Researcher: This site on a TF-B3 domain-containing protein from Gossypium mixes positive and negative side chains with nonpolar patches and strand backbone. A helical minibinder has to offer those polar groups partners that can compete with water.

The target sequence is: MEVIINEVVLEARHVQRWKFHDRSRTLPRVPIVLTVTEDENQWWRFECCLIEGGMHCIRCTEWSGFVGPRINARLTLYAQQDGENFHRMKVIMRD

The starting binder is: DEELKDKILNLIDDIAEVFSKYMSEEEFDYIDKVEQDISKKFREYKKSGDEKYKEAIKETLREFLKELEKYKNHKAYEKTKKAIEDLIKQL

Computed backbone of the complex, before any changes:
Amino acid sequence: MEVIINEVVLEARHVQRWKFHDRSRTLPRVPIVLTVTEDENQWWRFECCLIEGGMHCIRCTEWSGFVGPRINARLTLYAQQDGENFHRMKVIMRD
Amino acid sequence: DEELKDKILNLIDDIAEVFSKYMSEEEFDYIDKVEQDISKKFREYKKSGDEKYKEAIKETLREFLKELEKYKNHKAYEKTKKAIEDLIKQL
Repeated sequence: MEVIINEVVLEARHVQRWKFHDRSRTLPRVPIVLTVTEDENQWWRFECCLIEGGMHCIRCTEWSGFVGPRINARLTLYAQQDGENFHRMKVIMRD
Repeated sequence: DEELKDKILNLIDDIAEVFSKYMSEEEFDYIDKVEQDISKKFREYKKSGDEKYKEAIKETLREFLKELEKYKNHKAYEKTKKAIEDLIKQL
């Protein structure tokens, strides 16, 4: 699976917003909502916009609620698979 | 020092945004590595109290400044340089 971001460490500074470079270059260059799941048991909707220079930014209450309990976790976000209308992620908690 | 760590990492994110349209994938990877290195050194400083980690953070920031010199003709360069130098002084 192609990655948007590989193993970013979530920190308190990410809670309000997260600016990132999409390594897959597959994200639409318009404001969108990313539907994201790790295991298809829980779903997240992250509001994502294009910012200056072609980078992206996620900033919404749902993102803040996701990051807050997961400080120091490592997040991998995957590009959308063909035929799916959502993104997979992997979250590795640190001890 | 957590507040200072956050200021440094947020500044590096903002710098990446300012210059992002000129940056290669390798330069984005470098930004990620710089941020991770700084976070690690702050964690080691918090754990040990050893001042060598603060000096290592300063050296990483000076190296980052040297890499930014390729943008010295960009209108945002002097402001960016000053902001990094000010943070080095707070360490």

Modeller: Every structure and outcome here comes from computation, not measurement. Each candidate is compared with the baseline, the best design so far.

Researcher: What is the expected binding outcome of D6K/K21L/R43Q?

Modeller: Binding is predicted to diminish. On binder helix 1, Asp6 sits near the like-charged target Glu11, and Lys21 rests against target Gly53. Arg43, on binder helix 2, has no steady partner. Reversing the charge at position 6 looks attractive, but the candidate cannot be placed confidently, and no single swap can be blamed.

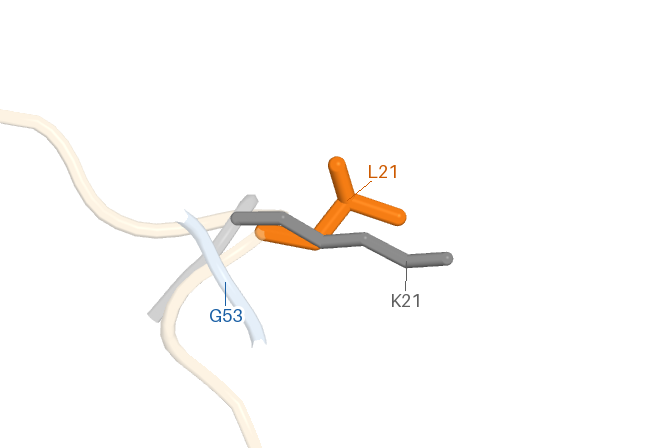
K21L is overlaid on the earlier pose near target Gly53, with the old side chain gray, the new one orange and the target blue. Throughout, dashed lines are the polar contacts of just the one model drawn; the discussion ignores those that don't recur across predictions.

Researcher: Would S20G count as an affinity-maturing change?

Modeller: No, predicted affinity stays about flat, so the baseline stands. Binder Ser20, on helix 1, hydrogen-bonds to the backbone of target Gly53 and lies against Gly53 and Met55. Glycine only grazes Gly53. New contacts, from binder Ala16 to target Met55 and binder Glu17 to target Glu52, may compensate.

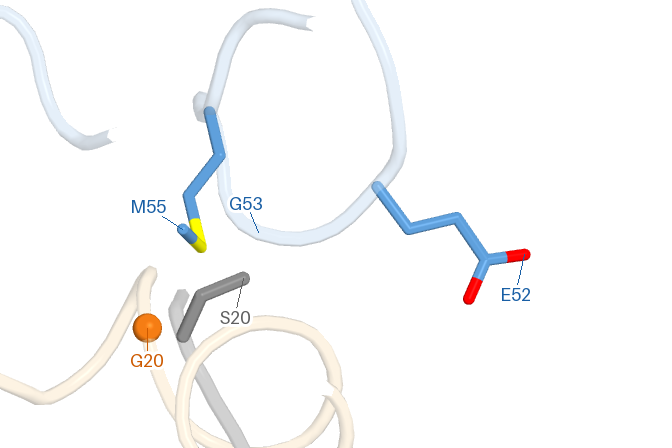
S20G is shown with target Glu52, Gly53 and Met55.

Researcher: Rate S20F: helps, hurts, or neutral?

Modeller: It hurts, by prediction, and leaves no reliable binding pose. Since glycine is tolerated here, I infer that the trouble is fitting a bulky ring so close to the target backbone, more than losing the hydroxyl.

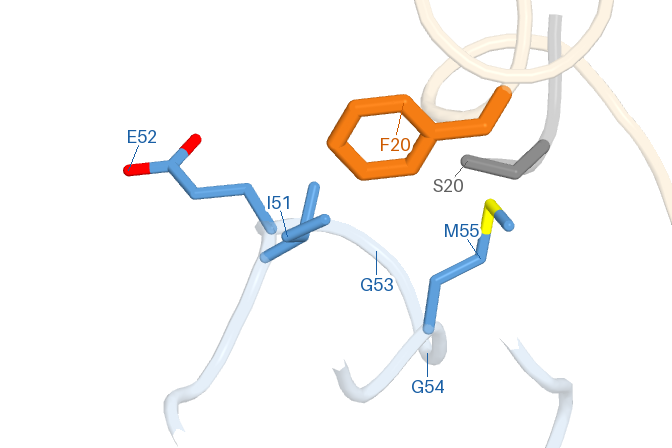
S20F is shown with the target stretch from Ile51 to Met55.

Researcher: Suppose K21S were present. Would this be a poorer binder?

Modeller: No, it is modelled as about as good as before, and the swap is not kept. Binder Lys21 leans on target Gly53, which serine scarcely reaches. That contact seems to contribute little.

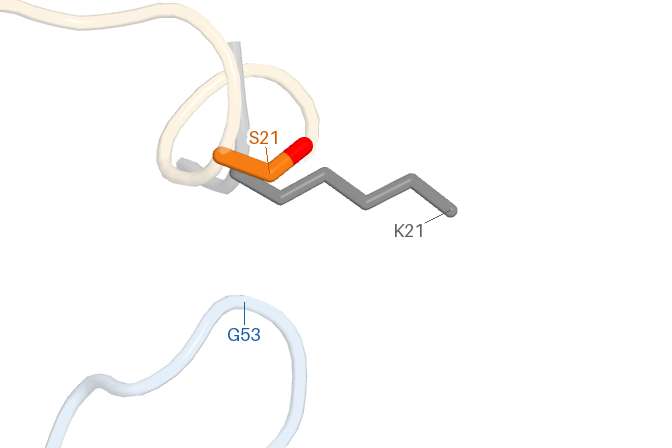
K21S is shown beside target Gly53.

Researcher: Is F28D likely to strengthen binding?

Modeller: No, it is predicted to weaken it. Binder Phe28, on helix 2, lies against target His21, and with aspartate no convincing complex emerges. A short carboxylate lacks the ring's broad surface and is costly to strip of water, which may explain the loss.

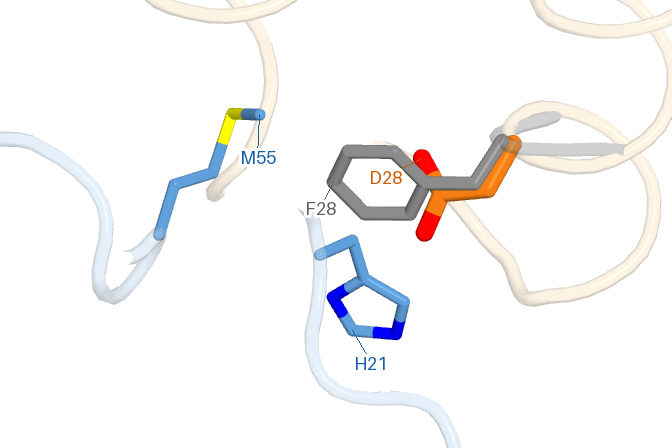
F28D is overlaid on the earlier pose near target His21 and Met55.

Researcher: What outcome should we expect from L9Y/D14W/F28M?

Modeller: Diminished binding, according to the model. In the baseline, binder Leu9 on helix 1 touches target Arg13, binder Asp14 forms a salt bridge with target Lys19, and binder Phe28 meets target His21. The swaps add bulk, remove a charge and replace a ring. The pose becomes uncertain, and their effects cannot be separated.

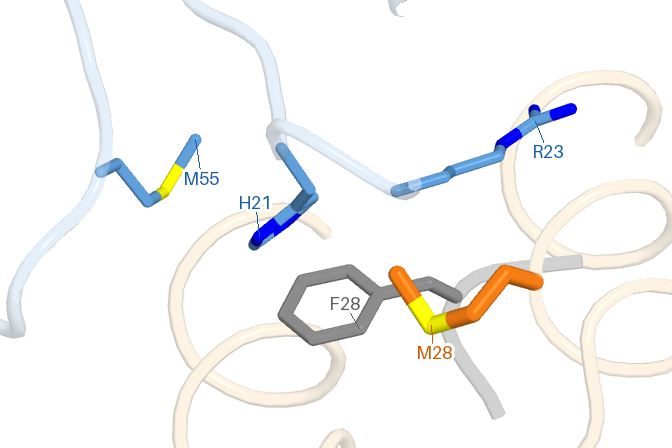
F28M is shown with target His21, Arg23 and Met55.

Researcher: Would E17H mature affinity?

Modeller: No, it erodes predicted affinity. Binder Glu17, on helix 1, makes a salt bridge to target Lys19 while resting on target Ile51. The histidine candidate has no dependable pose, plausibly because a mostly neutral ring cannot replace that charge pair.

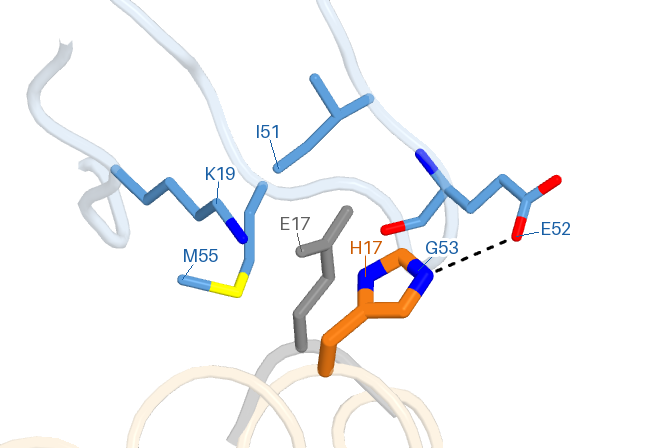
E17H is shown with target Lys19, Ile51 and Glu52.

Researcher: Does F28R help, hurt, or make no difference?

Modeller: It is predicted to hurt. Arginine replaces the binder ring that meets target His21, and the binder cannot be placed reliably. Both charges fare badly here, suggesting that this position suits an uncharged packing surface.

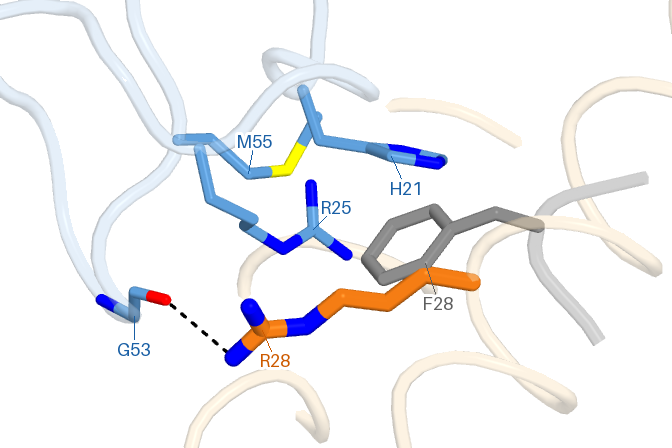
F28R is shown with target His21, Arg25 and Met55.

Researcher: With D32Q, would the design be a poorer binder?

Modeller: No, a far better one in the prediction. Binder Asp32, on helix 2, only brushes target Arg23, whereas glutamine hydrogen-bonds to the strand backbone at target Asn6 and Glu7. Binder Gln36 also gains a hydrogen bond to that Glu7 backbone and contact with target Val9. Glutamine reaches farther and can both donate and accept hydrogen bonds, which probably suits exposed backbone. This candidate becomes the baseline.

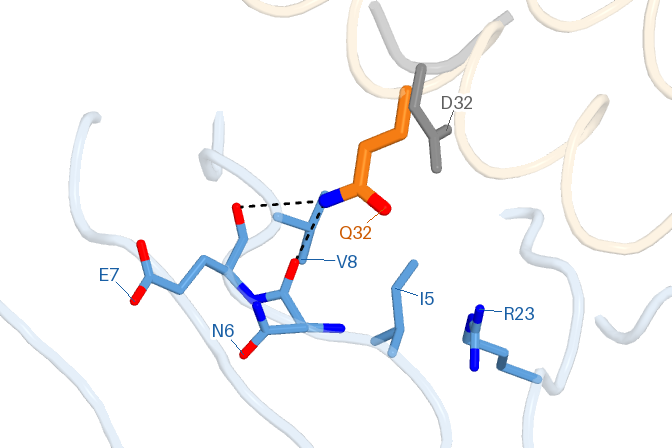
D32Q is shown with target Ile5 through Val8, and Arg23.

Researcher: Is E25D/D29K/Q32D likely to tighten binding?

Modeller: No, it is expected to weaken it greatly, with no trustworthy pose. On helix 2, binder Glu25 hydrogen-bonds to target His21 and pairs with target Arg25, while binder Asp29 pairs with target Arg23. The swaps shorten the first acid, reverse the second's charge and undo the backbone-binding glutamine. The last two are plausible culprits, though their shares are unknown.

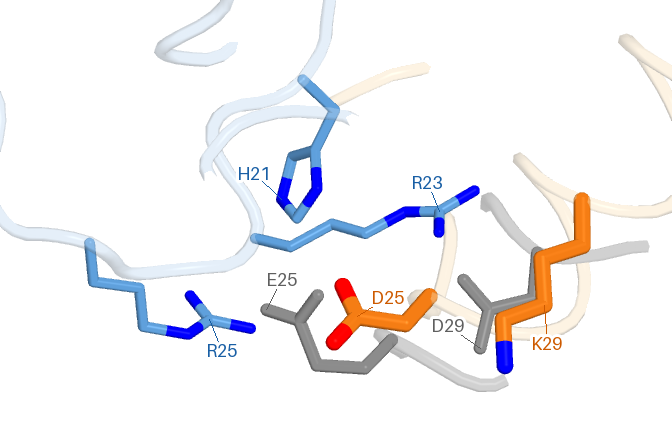
E25D/D29K is shown with target His21, Arg23 and Arg25.

Researcher: What is the expected effect of L9V?

Modeller: Sharply diminished binding is predicted. Binder Leu9 lies against target Arg13, and with valine the model finds no settled placement. Valine's branching near the backbone suits helices poorly, which might matter, but the contacts do not explain so large a drop.

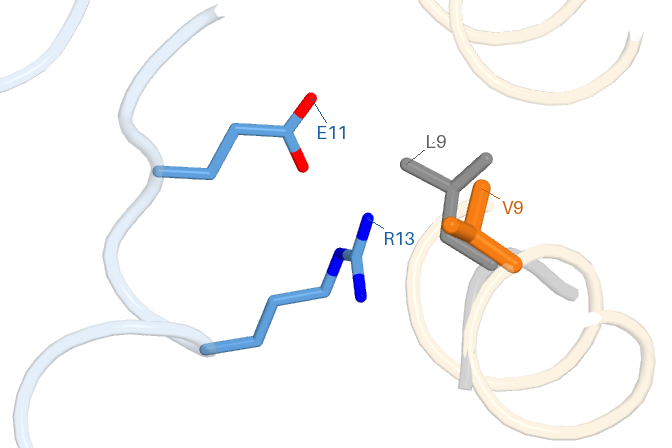
L9V is shown with target Glu11 and Arg13.

Researcher: Would D13P/K21Y/S39T be affinity-maturing?

Modeller: No, computed affinity erodes severely, and the pose is uncertain. In the baseline, binder Asp13 forms a salt bridge with target Arg13, binder Lys21 grazes target Gly53, and binder Ser39 hydrogen-bonds to target Glu11. Proline removes a charge and could disrupt helix 1, but the other swaps may contribute.

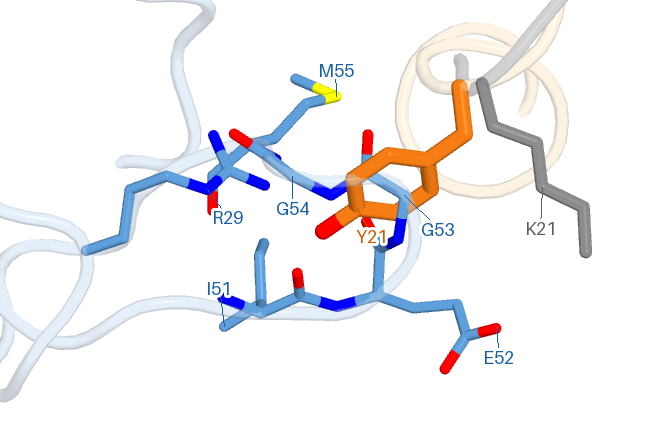
K21Y is overlaid on the earlier pose near target Arg29 and Ile51 through Met55.

Researcher: How would you rate A16E: helpful, harmful, or neutral?

Modeller: Helpful, by prediction, so it joins D32Q in the baseline. Binder Ala16, on helix 1, hardly reaches target Met55, but glutamate settles against it. Binder Glu17 gains contact with target Glu52, while binder Ser20 loses its hydrogen bond to target Gly53. No salt bridge appears at position 16, so the benefit may come from the longer side chain's packing.

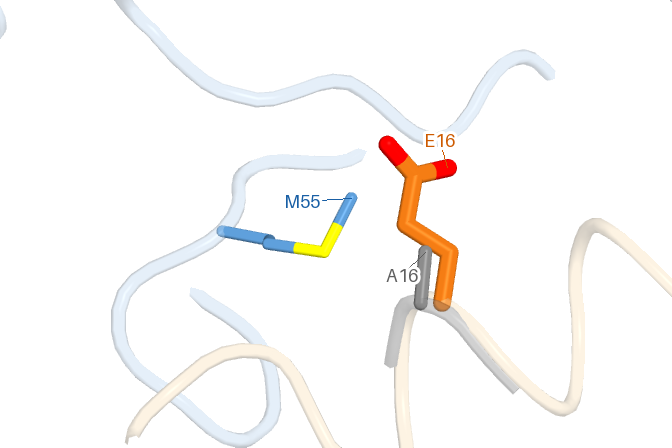
A16E is shown beside target Met55.

Researcher: Suppose the binder carried E17D. Would it be poorer?

Modeller: Yes, far poorer as modelled. Aspartate keeps the salt bridge to target Lys19 and no longer sits close to the negative target Glu52, but it loses the packing against target Ile51 and Glu52. Charge alone apparently falls short, and glutamate's extra methylene seems to supply useful reach.

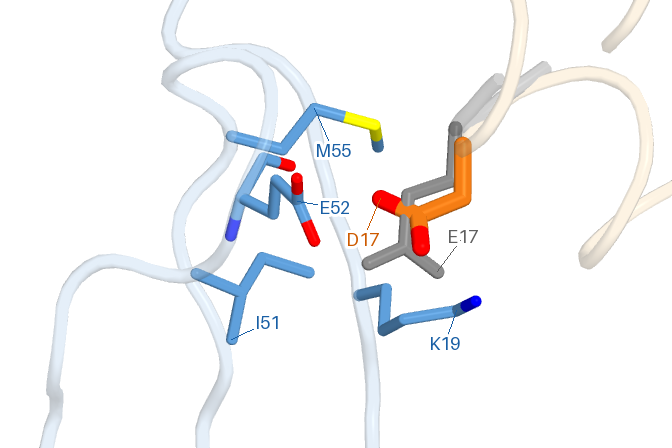
E17D is shown with target Lys19, Ile51, Glu52 and Met55.

Researcher: Is E25R likely to strengthen binding?

Modeller: No, much weaker binding is predicted. Binder Glu25 now forms salt bridges with target Arg23 and Arg25 and hydrogen-bonds to target His21. Arginine would bring positive charge to that positive loop, a likely reason why no credible pose remains.

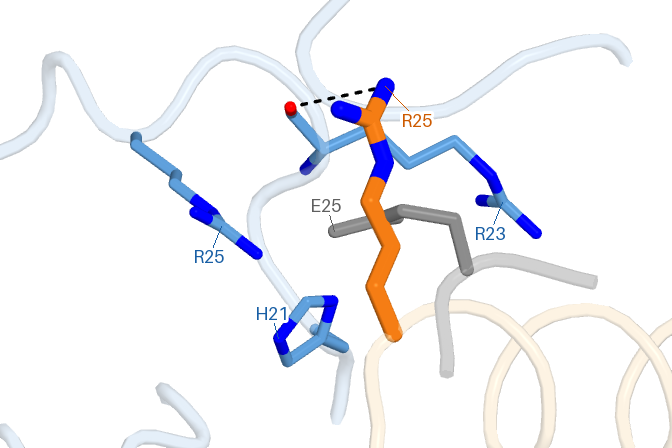
E25R is shown with target His21, Arg23 and Arg25.

Researcher: What binding outcome is expected for S39R?

Modeller: Greatly diminished binding is the prediction. On helix 2, binder Ser39 hydrogen-bonds to target Glu11. Arginine forms a salt bridge there and touches target Val9 too. However, binder Gln32 and Gln36 lose their hydrogen bonds to the target Glu7 backbone, and binder Glu25 loses its packing against target Arg23. The larger residue seems to gain local contacts at the expense of the wider fit.

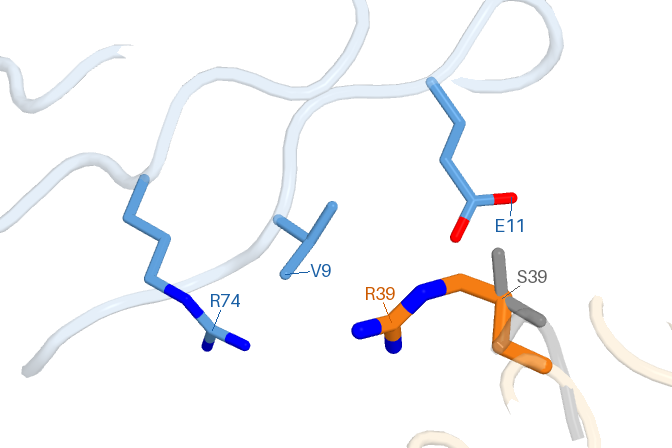
S39R is shown with target Val9, Glu11 and Arg74.

Researcher: Would L9G/E25D/K40E count as affinity maturation?

Modeller: Yes, predicted affinity improves, and all three swaps enter the baseline. Binder Gly9 keeps only a trace of leucine's contact with target Arg13, while binder Asn10 gains contact there. Binder Asp25 retains the hydrogen bond to target His21 and the salt bridge to target Arg25, and touches target Arg23 without the former charge pair. Binder position 40, on helix 2, has no steady partner either way. Binder Asp14 loses its bridge to target Lys19, and binder Glu17 its contact with target Glu52. These contacts do not clearly explain the gain, and no swap can take individual credit.

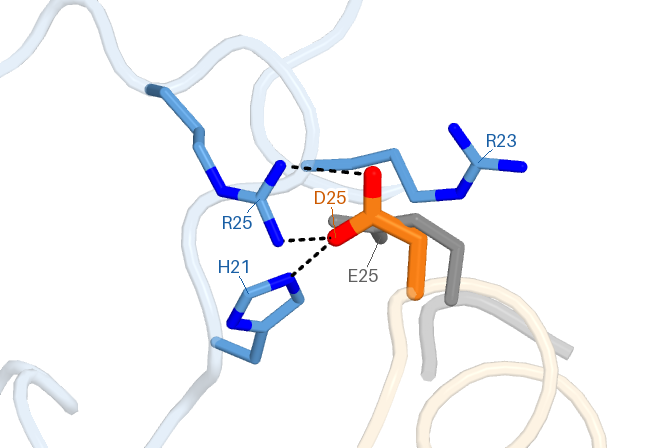
E25D is shown with target His21, Arg23 and Arg25.

Researcher: If D29N were present, would the binder be poorer?

Modeller: Yes, it is predicted to be much poorer. Binder Asp29 rests against target Arg23 and forms a salt bridge with it. Asparagine is similar in size but neutral, and yields no reliable pose, which points to the charge as important.

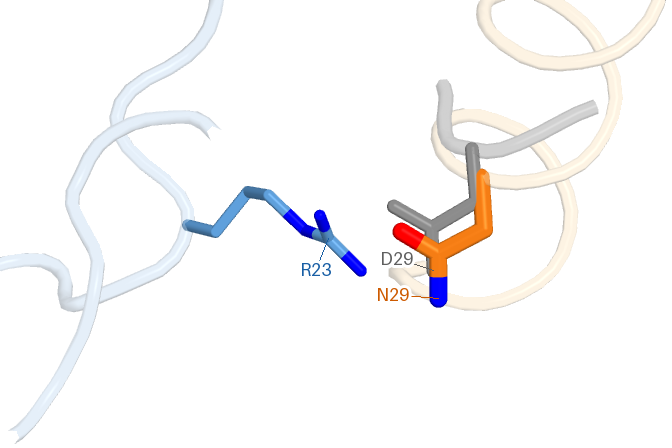
D29N is shown beside target Arg23.

Researcher: Is S20T/K21Q/E35L likely to make binding stronger?

Modeller: No, it is expected to be far weaker. In this baseline, binder Ser20 hydrogen-bonds to the target Glu52 backbone, binder Lys21 skims target Gly53, and binder Glu35 on helix 2 pairs with target Arg13. The candidate has no clear placement. Crowding by threonine or the lost salt bridge could be responsible, but neither is isolated.

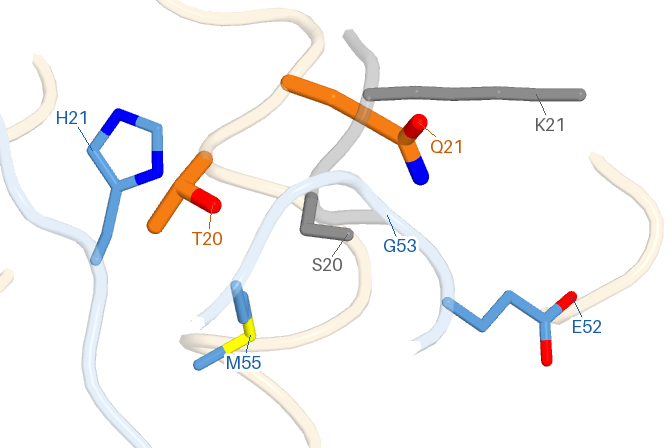
S20T/K21Q is shown with target His21, Glu52, Gly53 and Met55.

Researcher: Which design comes out best overall?

Modeller: The one carrying L9G/A16E/E25D/D32Q/K40E. It is predicted to bind far better than the start, with a confidently modelled interface.

Its sequence is: DEELKDKIGNLIDDIEEVFSKYMSDEEFDYIQKVEQDISEKFREYKKSGDEKYKEAIKETLREFLKELEKYKNHKAYEKTKKAIEDLIKQL

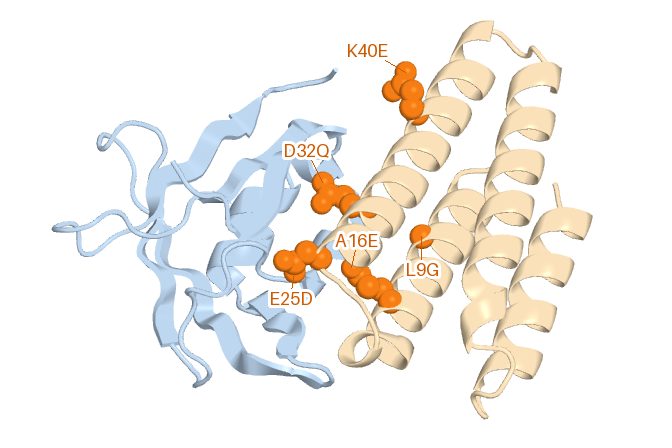
The final complex is shown with the target pale blue, the binder pale orange and side chains that differ from the start as orange spheres.

Researcher: So what does this target want from a binder?

Modeller: The predictions favor acids facing its basic residues: binder Asp13 and Glu35 at target Arg13, binder Glu17 at target Lys19, binder Asp29 at target Arg23, and binder Asp25 at target Arg25. Position 17 appears to need glutamate's length, while either acid can serve at 25.

They also favor amides against the target's strand backbone around Asn6 and Glu7, supplied by binder Gln32 and supported by Gln36. For packing, they favor binder Phe28 against target His21 and Met55, and the reach of binder Glu16 toward that methionine. Small residues suit binder positions 20 and 39.

They disfavor positive charge facing the target's arginine loop, either charge at binder position 28, valine at 9, and bulk at 20 or 39, even where a larger residue adds a salt bridge.